Nanobody design against an EfeO-type cupredoxin-like protein

The target was an EfeO-type cupredoxin-like domain-containing protein from Pseudomonadota.

Target sequence: MRWLLAAVLLAWSAAAAADMPTFTLTFKPDGTFEPARLEVPAGRFKIELINESNEPVEFESLPLRKEKVLGPGVKSFVVITISRPGEYPFFDDFHQQVRGTLVVKPE

Starting nanobody, numbered sequentially along the chain: QLQLVESGGGLVQAGGSLRLSCTASGSTYMIGWFRQGPGKEREFVAVIFGSGGSTYYVDSVKGRFTISRDNAKNTLYLQMNSLKSEDTAVYYCAAVADSDDERFYWGKGTRVTVSS

Co-folded model of the target and the binder:
Amino acid sequence: MRWLLAAVLLAWSAAAAADMPTFTLTFKPDGTFEPARLEVPAGRFKIELINESNEPVEFESLPLRKEKVLGPGVKSFVVITISRPGEYPFFDDFHQQVRGTLVVKPE
Amino acid sequence: QLQLVESGGGLVQAGGSLRLSCTASGSTYMIGWFRQGPGKEREFVAVIFGSGGSTYYVDSVKGRFTISRDNAKNTLYLQMNSLKSEDTAVYYCAAVADSDDERFYWGKGTRVTVSS
């Protein structure tokens, strides 16, 4: 029945939203990421971004097609949806030697 | 949709100066310059952040380059003094339109060549 499939889809969507995994990535005053390797599950998740430095910083990942600029001392976030496990590099375009890895685990 | 148009690139001798301009089609939260030299990755040069005009520079250009903007004209400037051969690059204007935006907008670039 089409109505039963719609109800199942709504239930899955609601459960996913209520249980969205949340992780933290911090831009440290010494110009590093903490953690440099961030482990996350495949699926939809939120990364809280915290700029503890007095400079502008950026979370950028080319394979994830995600970028977010944070002014000094700002907190923000990104929401990422990714189904394929693997290692996804990210960097700060304002400090290009500063690199990290998003490690996407199987669900 | 924010559009950015650069101008002012050219050929200049080492020790010389150039002024780059970037005209934006709308207001910006952050606007600045990146560059890509021959065979290199694109790198940050200078940025103006926020309405107060806070400026930030990569170390290699501090004291030589000055970023400024004219908010009435939506125009960004990069005054480049004491140019060196390593400053040879295509210079890109880049911007973030709003503080919540997850997108950089990029110009097509303007070429700067510094000859010895």
């Amino acid at each position: 029945m089409r109505w039963l499939l719609a109800a199942v889809l709504l239930a899955w969507s609601a459960a996913a939203a209520a249980d969205m995994p949340t992780f933290t990535l911090t831009f440290k005053p010494d110009g590093t990421f903490e953690p440099a390797r961030l482990e996350v599950p495949a699926g939809r998740f939120k990364i809280e971004l915290i700029n503890e430095s007095n400079e502008p910083v950026e979370f950028e990942s080319l394979p994830l097609r995600k970028e977010k600029v944070l002014g000094p001392g700002v907190k923000s976030f990104v929401v990422i949806t990714i189904s394929r496990p693997g290692e996804y590099p990210f960097f700060d375009d304002f400090h290009q030697q500063v690199r990290g890895t998003l490690v996407v685990k199987p669900e | 949709q924010l559009q950015l148009v650069e101008s002012g690139g050219g050929l200049v001798q080492a020790g010389g100066s150039l002024r780059l301009s970037c005209t934006a089609s709308g207001s910006t939260y952050m606007i600045g310059w990146f560059r890509q030299g021959p065979g290199k990755e694109r790198e940050f040069v200078a940025v103006i952040f926020g309405s107060g005009g806070s400026t930030y520079y990569v170390d290699s250009v501090k004291g030589r380059f000055t970023i400024s903007r004219d908010n009435a004209k939506n125009t960004l400037y990069l005054q480049m003094n004491s140019l060196k051969s390593e400053d040879t690059a295509v210079y890109y204007c880049a911007a973030v339109a709003d503080s919540d935006d997850e997108r950089f907008y990029w110009g097509k670039g303007t070429r700067v060549t510094v000859s010895s």

Every structure here, and every gain, loss or tie in binding, was computed rather than measured.

1. The first step, E102Y, replaced a binder glutamate that formed salt bridges with target K66 and K68 and lay against K68. Of the starting design and the variant, the better predicted binder was the starting design, which remained the incumbent. The variant could not be placed reliably on the target. Losing the negative charge beside two lysines was a plausible cause.

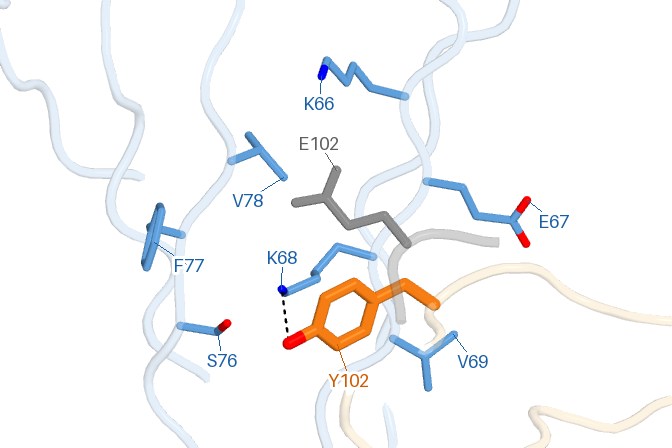
E102Y near target K66, E67, K68 and V69, with the old side chain in gray, the new one in orange and target residues in blue. The close-ups each come from a single predicted structure, whose polar contacts are dashed; the text follows the consensus of the predictions, so the two can differ.

2. V47M lengthened a binder side chain that rested against target F94. The prediction was a worse binder, and V47 stayed. M47 still touched F94, and binder M30, F49 and F104 gained contacts with target V69, P72 and F94, respectively. However, F49 left target V69, F104 left target E58, and binder E102 lost its salt bridge to K66. The longer side chain may have nudged the whole interface into a less favorable fit.

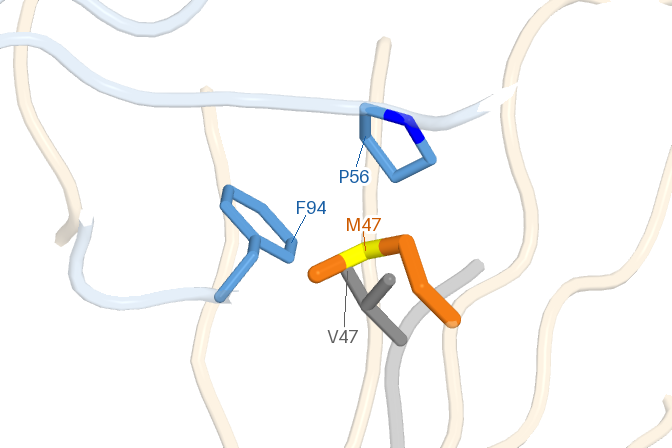
V47M with target P56 and F94.

3. V96Y and E102K together enlarged the binder residue touching target V69 and reversed the charge paired with target K66 and K68. Against the incumbent, the pair was predicted to give a far poorer binder and was dropped. No dependable binding arrangement emerged. Repulsion between lysines or crowding by the tyrosine could each have been responsible.

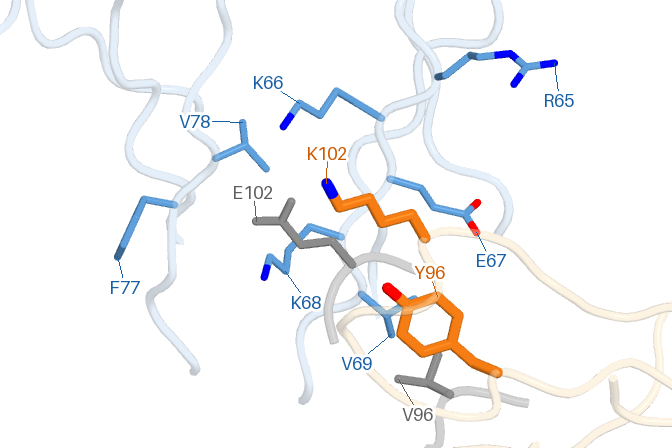
V96Y and E102K with target K66, E67, K68 and V69.

4. F49D was combined with R103G. Binder F49 lay across target P56, V69, L70 and G71, while binder R103 only grazed target E67. Of the two designs, the incumbent was by far the better predicted binder, and the variant had no clear position on the target. Burying a carboxylate against a largely nonpolar patch was probably costly, although glycine might also have loosened the binder's loop.

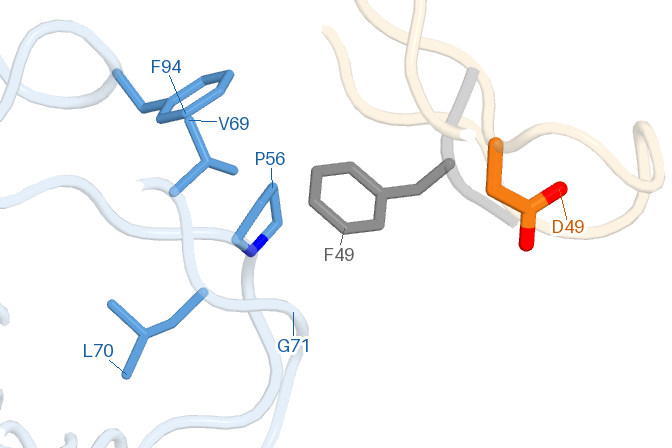
F49D, laid onto the earlier design's pose, with target P56, V69, L70 and G71.

5. F49I and Y56I exchanged two binder rings for branched aliphatic side chains. Both rings touched target P56, and F49 also covered V69 through G71. The computed result was a much worse binder, so the incumbent stood. The modelled complex was too uncertain to show new contacts. Aromatic rings stack well on proline, so removing both may have left P56 poorly covered, but neither mutation could be blamed alone.

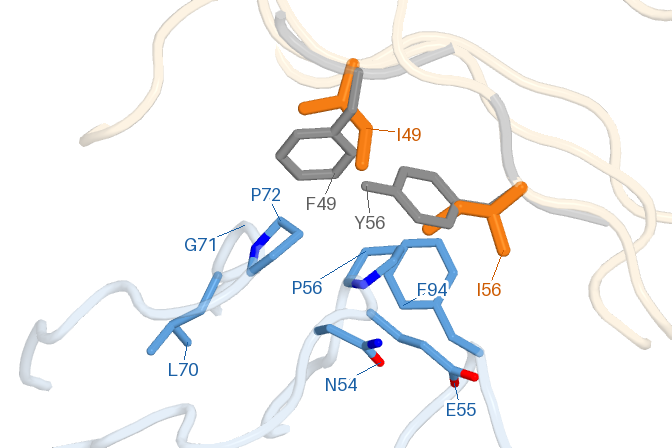
F49I and Y56I, superimposed on the earlier design's pose, with target N54, E55, P56, G71 and P72.

6. V96W put tryptophan in place of the binder valine that met target V69. Compared with the incumbent, it was predicted to bind far more weakly and was discarded. It found no convincing orientation on the target. This single mutation suggested that a large ring did not fit here, which may also have applied to the tyrosine in step 3.

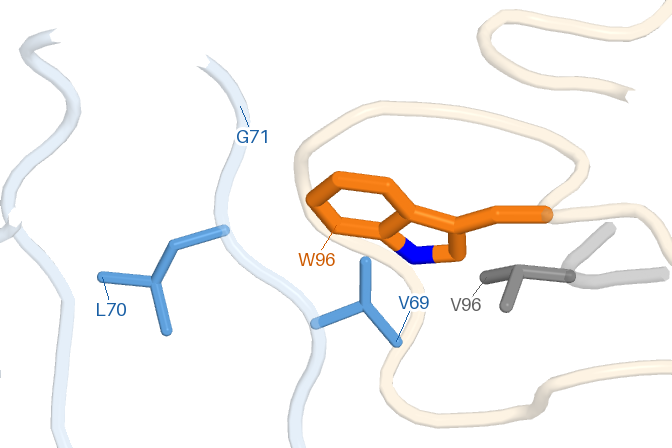
V96W with target V69, L70 and G71.

7. Y29H and D101T altered two binder residues that only brushed the target, at G71 and K68 respectively. Between incumbent and variant, the prediction strongly favored the incumbent. The variant's placement was unreliable, and such faint original contacts did not explain so large a loss.

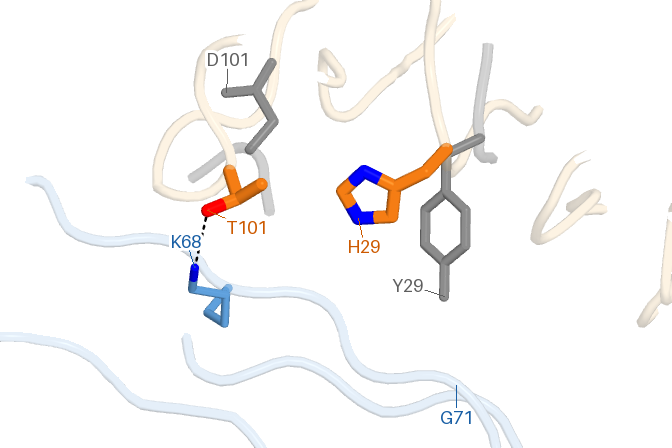
Y29H and D101T with target G71 and K68.

8. F49M and F104N replaced two binder phenylalanines. F49 covered the target patch around P56 and V69, while F104 lay against target E58, E67 and V69 and made a backbone hydrogen bond to E67. The predicted outcome was a far worse binder, and neither mutation was kept. No trustworthy complex was obtained. A flexible methionine and a small polar asparagine may have been unable to replace the packing of two rings, though their effects could not be separated.

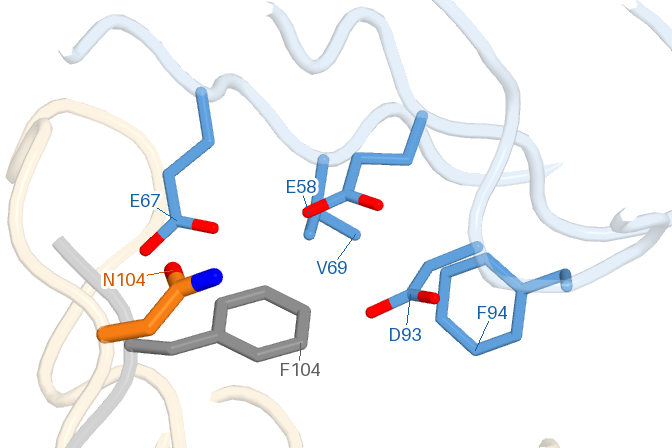
F104N, laid onto the earlier design's pose, with target E58, E67, V69, D93 and F94.

9. F49I and E102G shrank the binder residue on the target's P56 patch and removed the side chain that bridged to target K66 and K68. Against the incumbent, the pair was predicted to give a better binder, and both were carried forward. I49 touched target P56 and P72, and G102 formed a hydrogen bond with target V69, backbone to backbone. Binder M30, R103 and F104 gained packing against target V69, E67 and F94, respectively. Glycine may have let the loop settle along the target strand containing V69, though neither mutation was tested alone. The result also cast suspicion on Y56I in step 5.

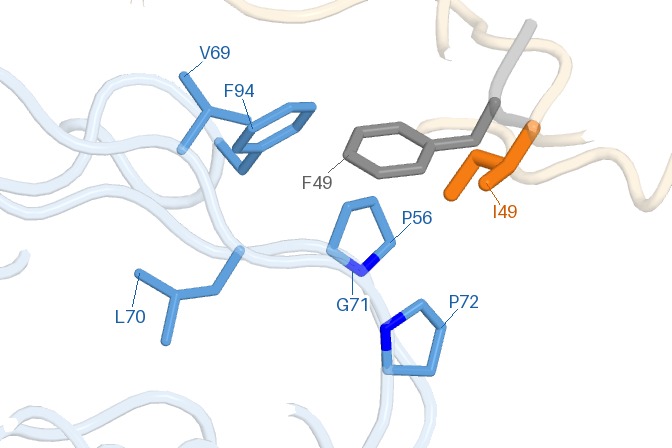
F49I with target P56, V69, L70, G71 and P72.

10. G50V added a side chain at a binder position with no consistent target contact. Of the two designs, the better predicted binder was the variant, which became the incumbent. V50 made no lasting contact either, and neighboring I49 lost touch with target P56, so the contacts did not explain the gain. Valine may have stiffened the local backbone.

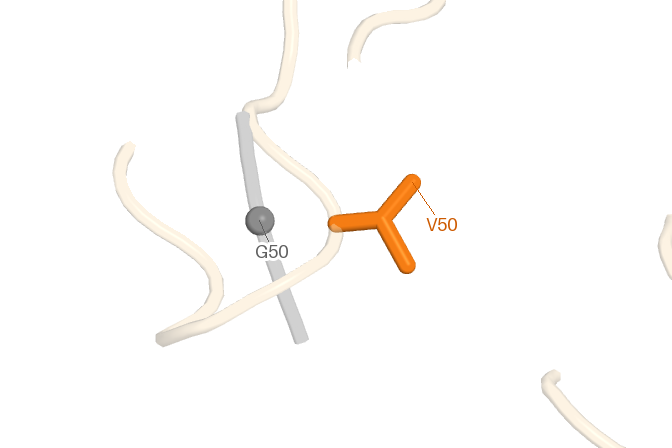
G50V, with no target residue close enough to be drawn.

11. G102Y placed a ring on the binder residue whose backbone bonded to target V69. The prediction was essentially no change in binding, so G102 stayed. Y102 preserved that bond and added packing against target K68. Glycine therefore did not seem essential for the backbone pairing. Tyrosine had fared worse in step 1, but there it was compared with glutamate, in a binder lacking I49 and V50.

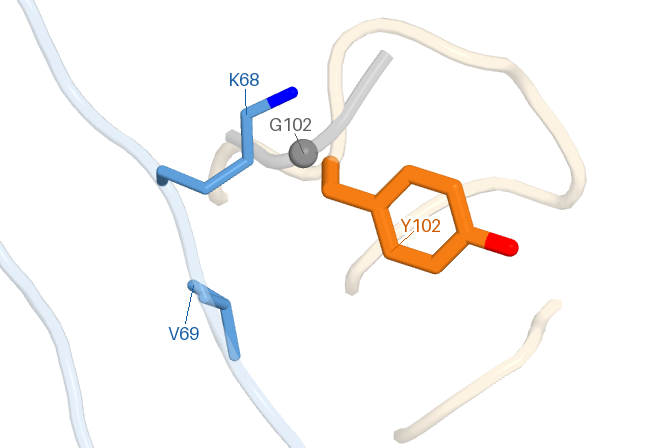
G102Y with target K68 and V69.

12. F104K introduced a positive charge where the binder's ring touched target E58, V69 and F94, alongside the backbone hydrogen bond to E67. Relative to the incumbent, it was predicted to improve binding and was adopted. K104 formed salt bridges with target E58, E60, E67 and D93, kept the backbone bond, and lay against V69 and D93. Lysine probably suited this site because its hydrocarbon stem retained some packing while its charged tip complemented an acidic cluster, which phenylalanine could not do.

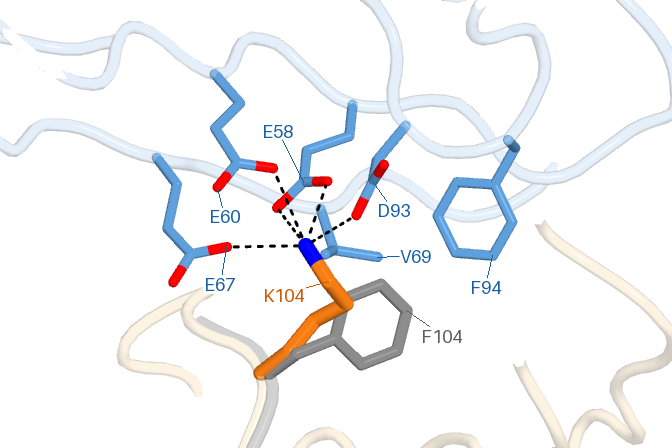
F104K with target E58, E60, E67, V69, D93 and F94.

13. G102D and K104N changed the binder glycine paired with target V69 and the lysine engaged with the target's acidic cluster. Of the two designs, the incumbent was expected to bind far better and was retained. The variant's binding geometry was uncertain. Losing the lysine's salt bridges was a likely contributor, and adding a negative charge near an acidic surface may have compounded it.

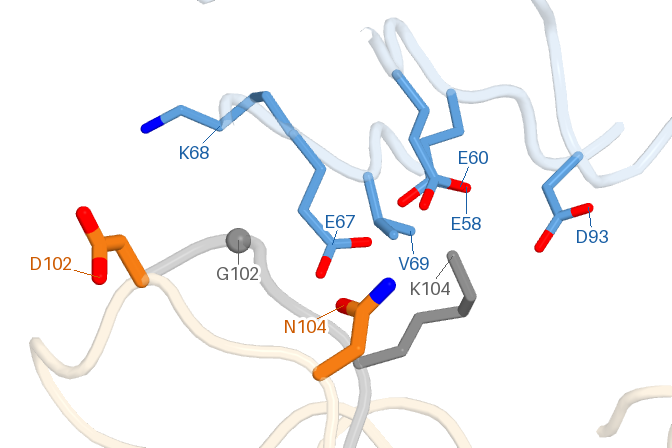
G102D and K104N, overlaid on the earlier design's pose, with target E58, E60, E67, K68, V69 and D93.

14. Y29H was paired with K104R. In the incumbent, binder Y29 hydrogen-bonded to the backbone of target G71, and K104 bridged to the acidic cluster. The computed outcome was a much worse binder, and both mutations were set aside. R104 reproduced the lysine's contacts and binder Y56 gained one with target P72, but H29 had no stable hold on the target. That pointed toward Y29H, which was also part of the loss in step 7. It was never tested alone, however, so a cost from the bulkier arginine remained possible.

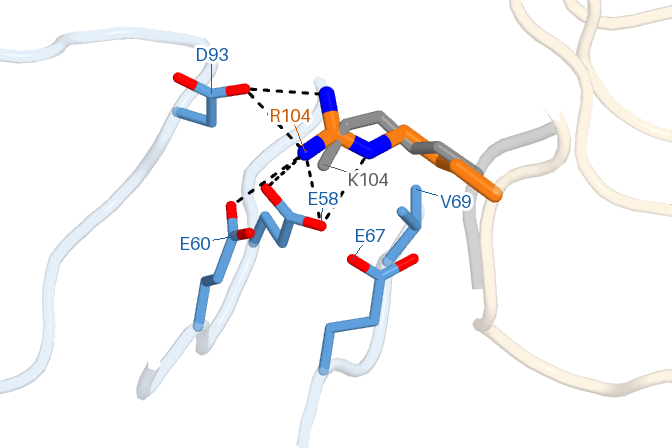
K104R with target E58, E60, E67, V69 and D93.

15. K104S put a short, neutral side chain in place of the binder lysine that reached target E58, E60, E67 and D93. Against the incumbent, it was predicted to leave a far poorer binder, and K104 stayed. The variant could not be positioned with confidence. Serine presumably supplied neither the charge of lysine nor the packing that both lysine and phenylalanine had offered.

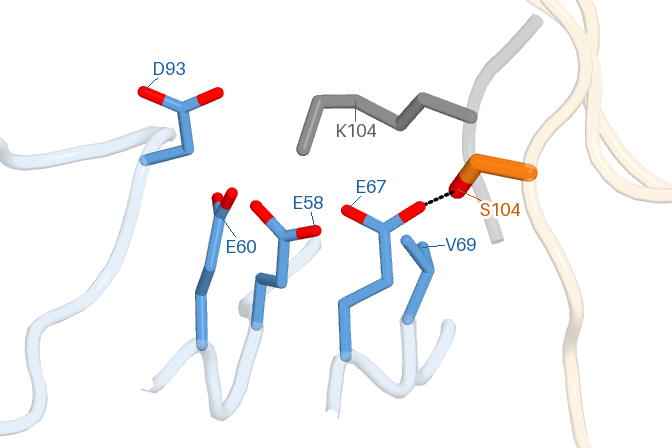
K104S with target E58, E60, E67, V69 and D93.

16. V96M lengthened the binder side chain resting on target V69. Of the incumbent and the variant, the better predicted binder was the incumbent. M96 still met V69, but binder Y29 lost its hydrogen bond to target G71. As with the rings tried at this position, extra bulk may have disturbed a close fit.

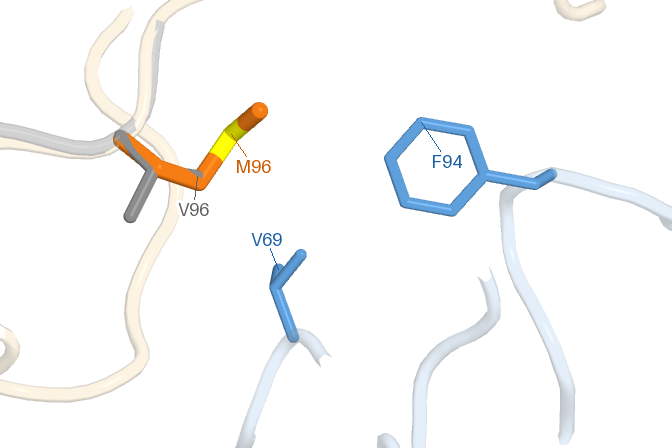
V96M with target V69 and F94.

The best design overall came from step 12 and carried F49I, G50V, E102G and F104K. It was predicted to bind far better than the starting nanobody, and its interface was modelled with confidence.

Final sequence: QLQLVESGGGLVQAGGSLRLSCTASGSTYMIGWFRQGPGKEREFVAVIIVSGGSTYYVDSVKGRFTISRDNAKNTLYLQMNSLKSEDTAVYYCAAVADSDDGRKYWGKGTRVTVSS

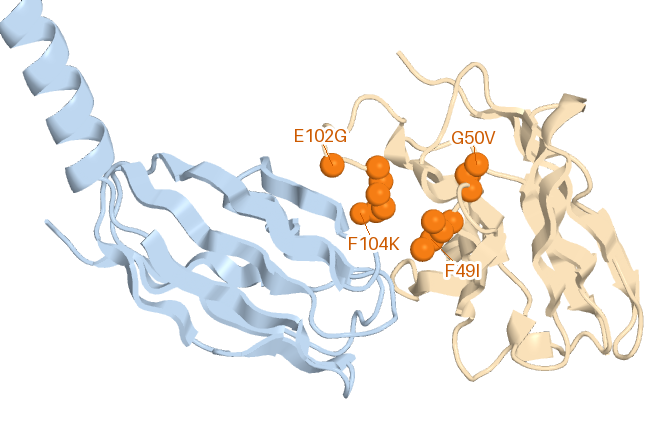
The whole final complex, with the target in pale blue, the binder in pale orange and the side chains that differ from the start as orange spheres.

The predictions favored a binder whose residues 102 to 104 ran along the target strand from E67 to V69, held by backbone hydrogen bonds, with R103 against target E67. The clearest preference was for lysine at binder position 104, reaching target E58, E60, E67 and D93. Position 102 accepted glycine or tyrosine in the later background, and the original salt bridges to target K66 and K68 appeared dispensable.

Around that anchor, the favored design made mostly nonpolar contacts. Binder M30 and a compact V96 met target V69, I49 met target P72, and F34 and F44 met target F94. Binder Y56 covered target N54 to P56, Y29 bonded to the target backbone at G71, and E41 paired with target R99. Both tyrosines seemed worth keeping, although they were changed only in double mutants. Valine was preferred to glycine at binder position 50 despite lacking a steady contact.

The predictions argued against larger side chains at binder positions 47 and 96 and short, neutral ones at 104. Less certainly, because the evidence came from paired mutations, they also disfavored aspartate at 49, aspartate or lysine at 102, and histidine at 29.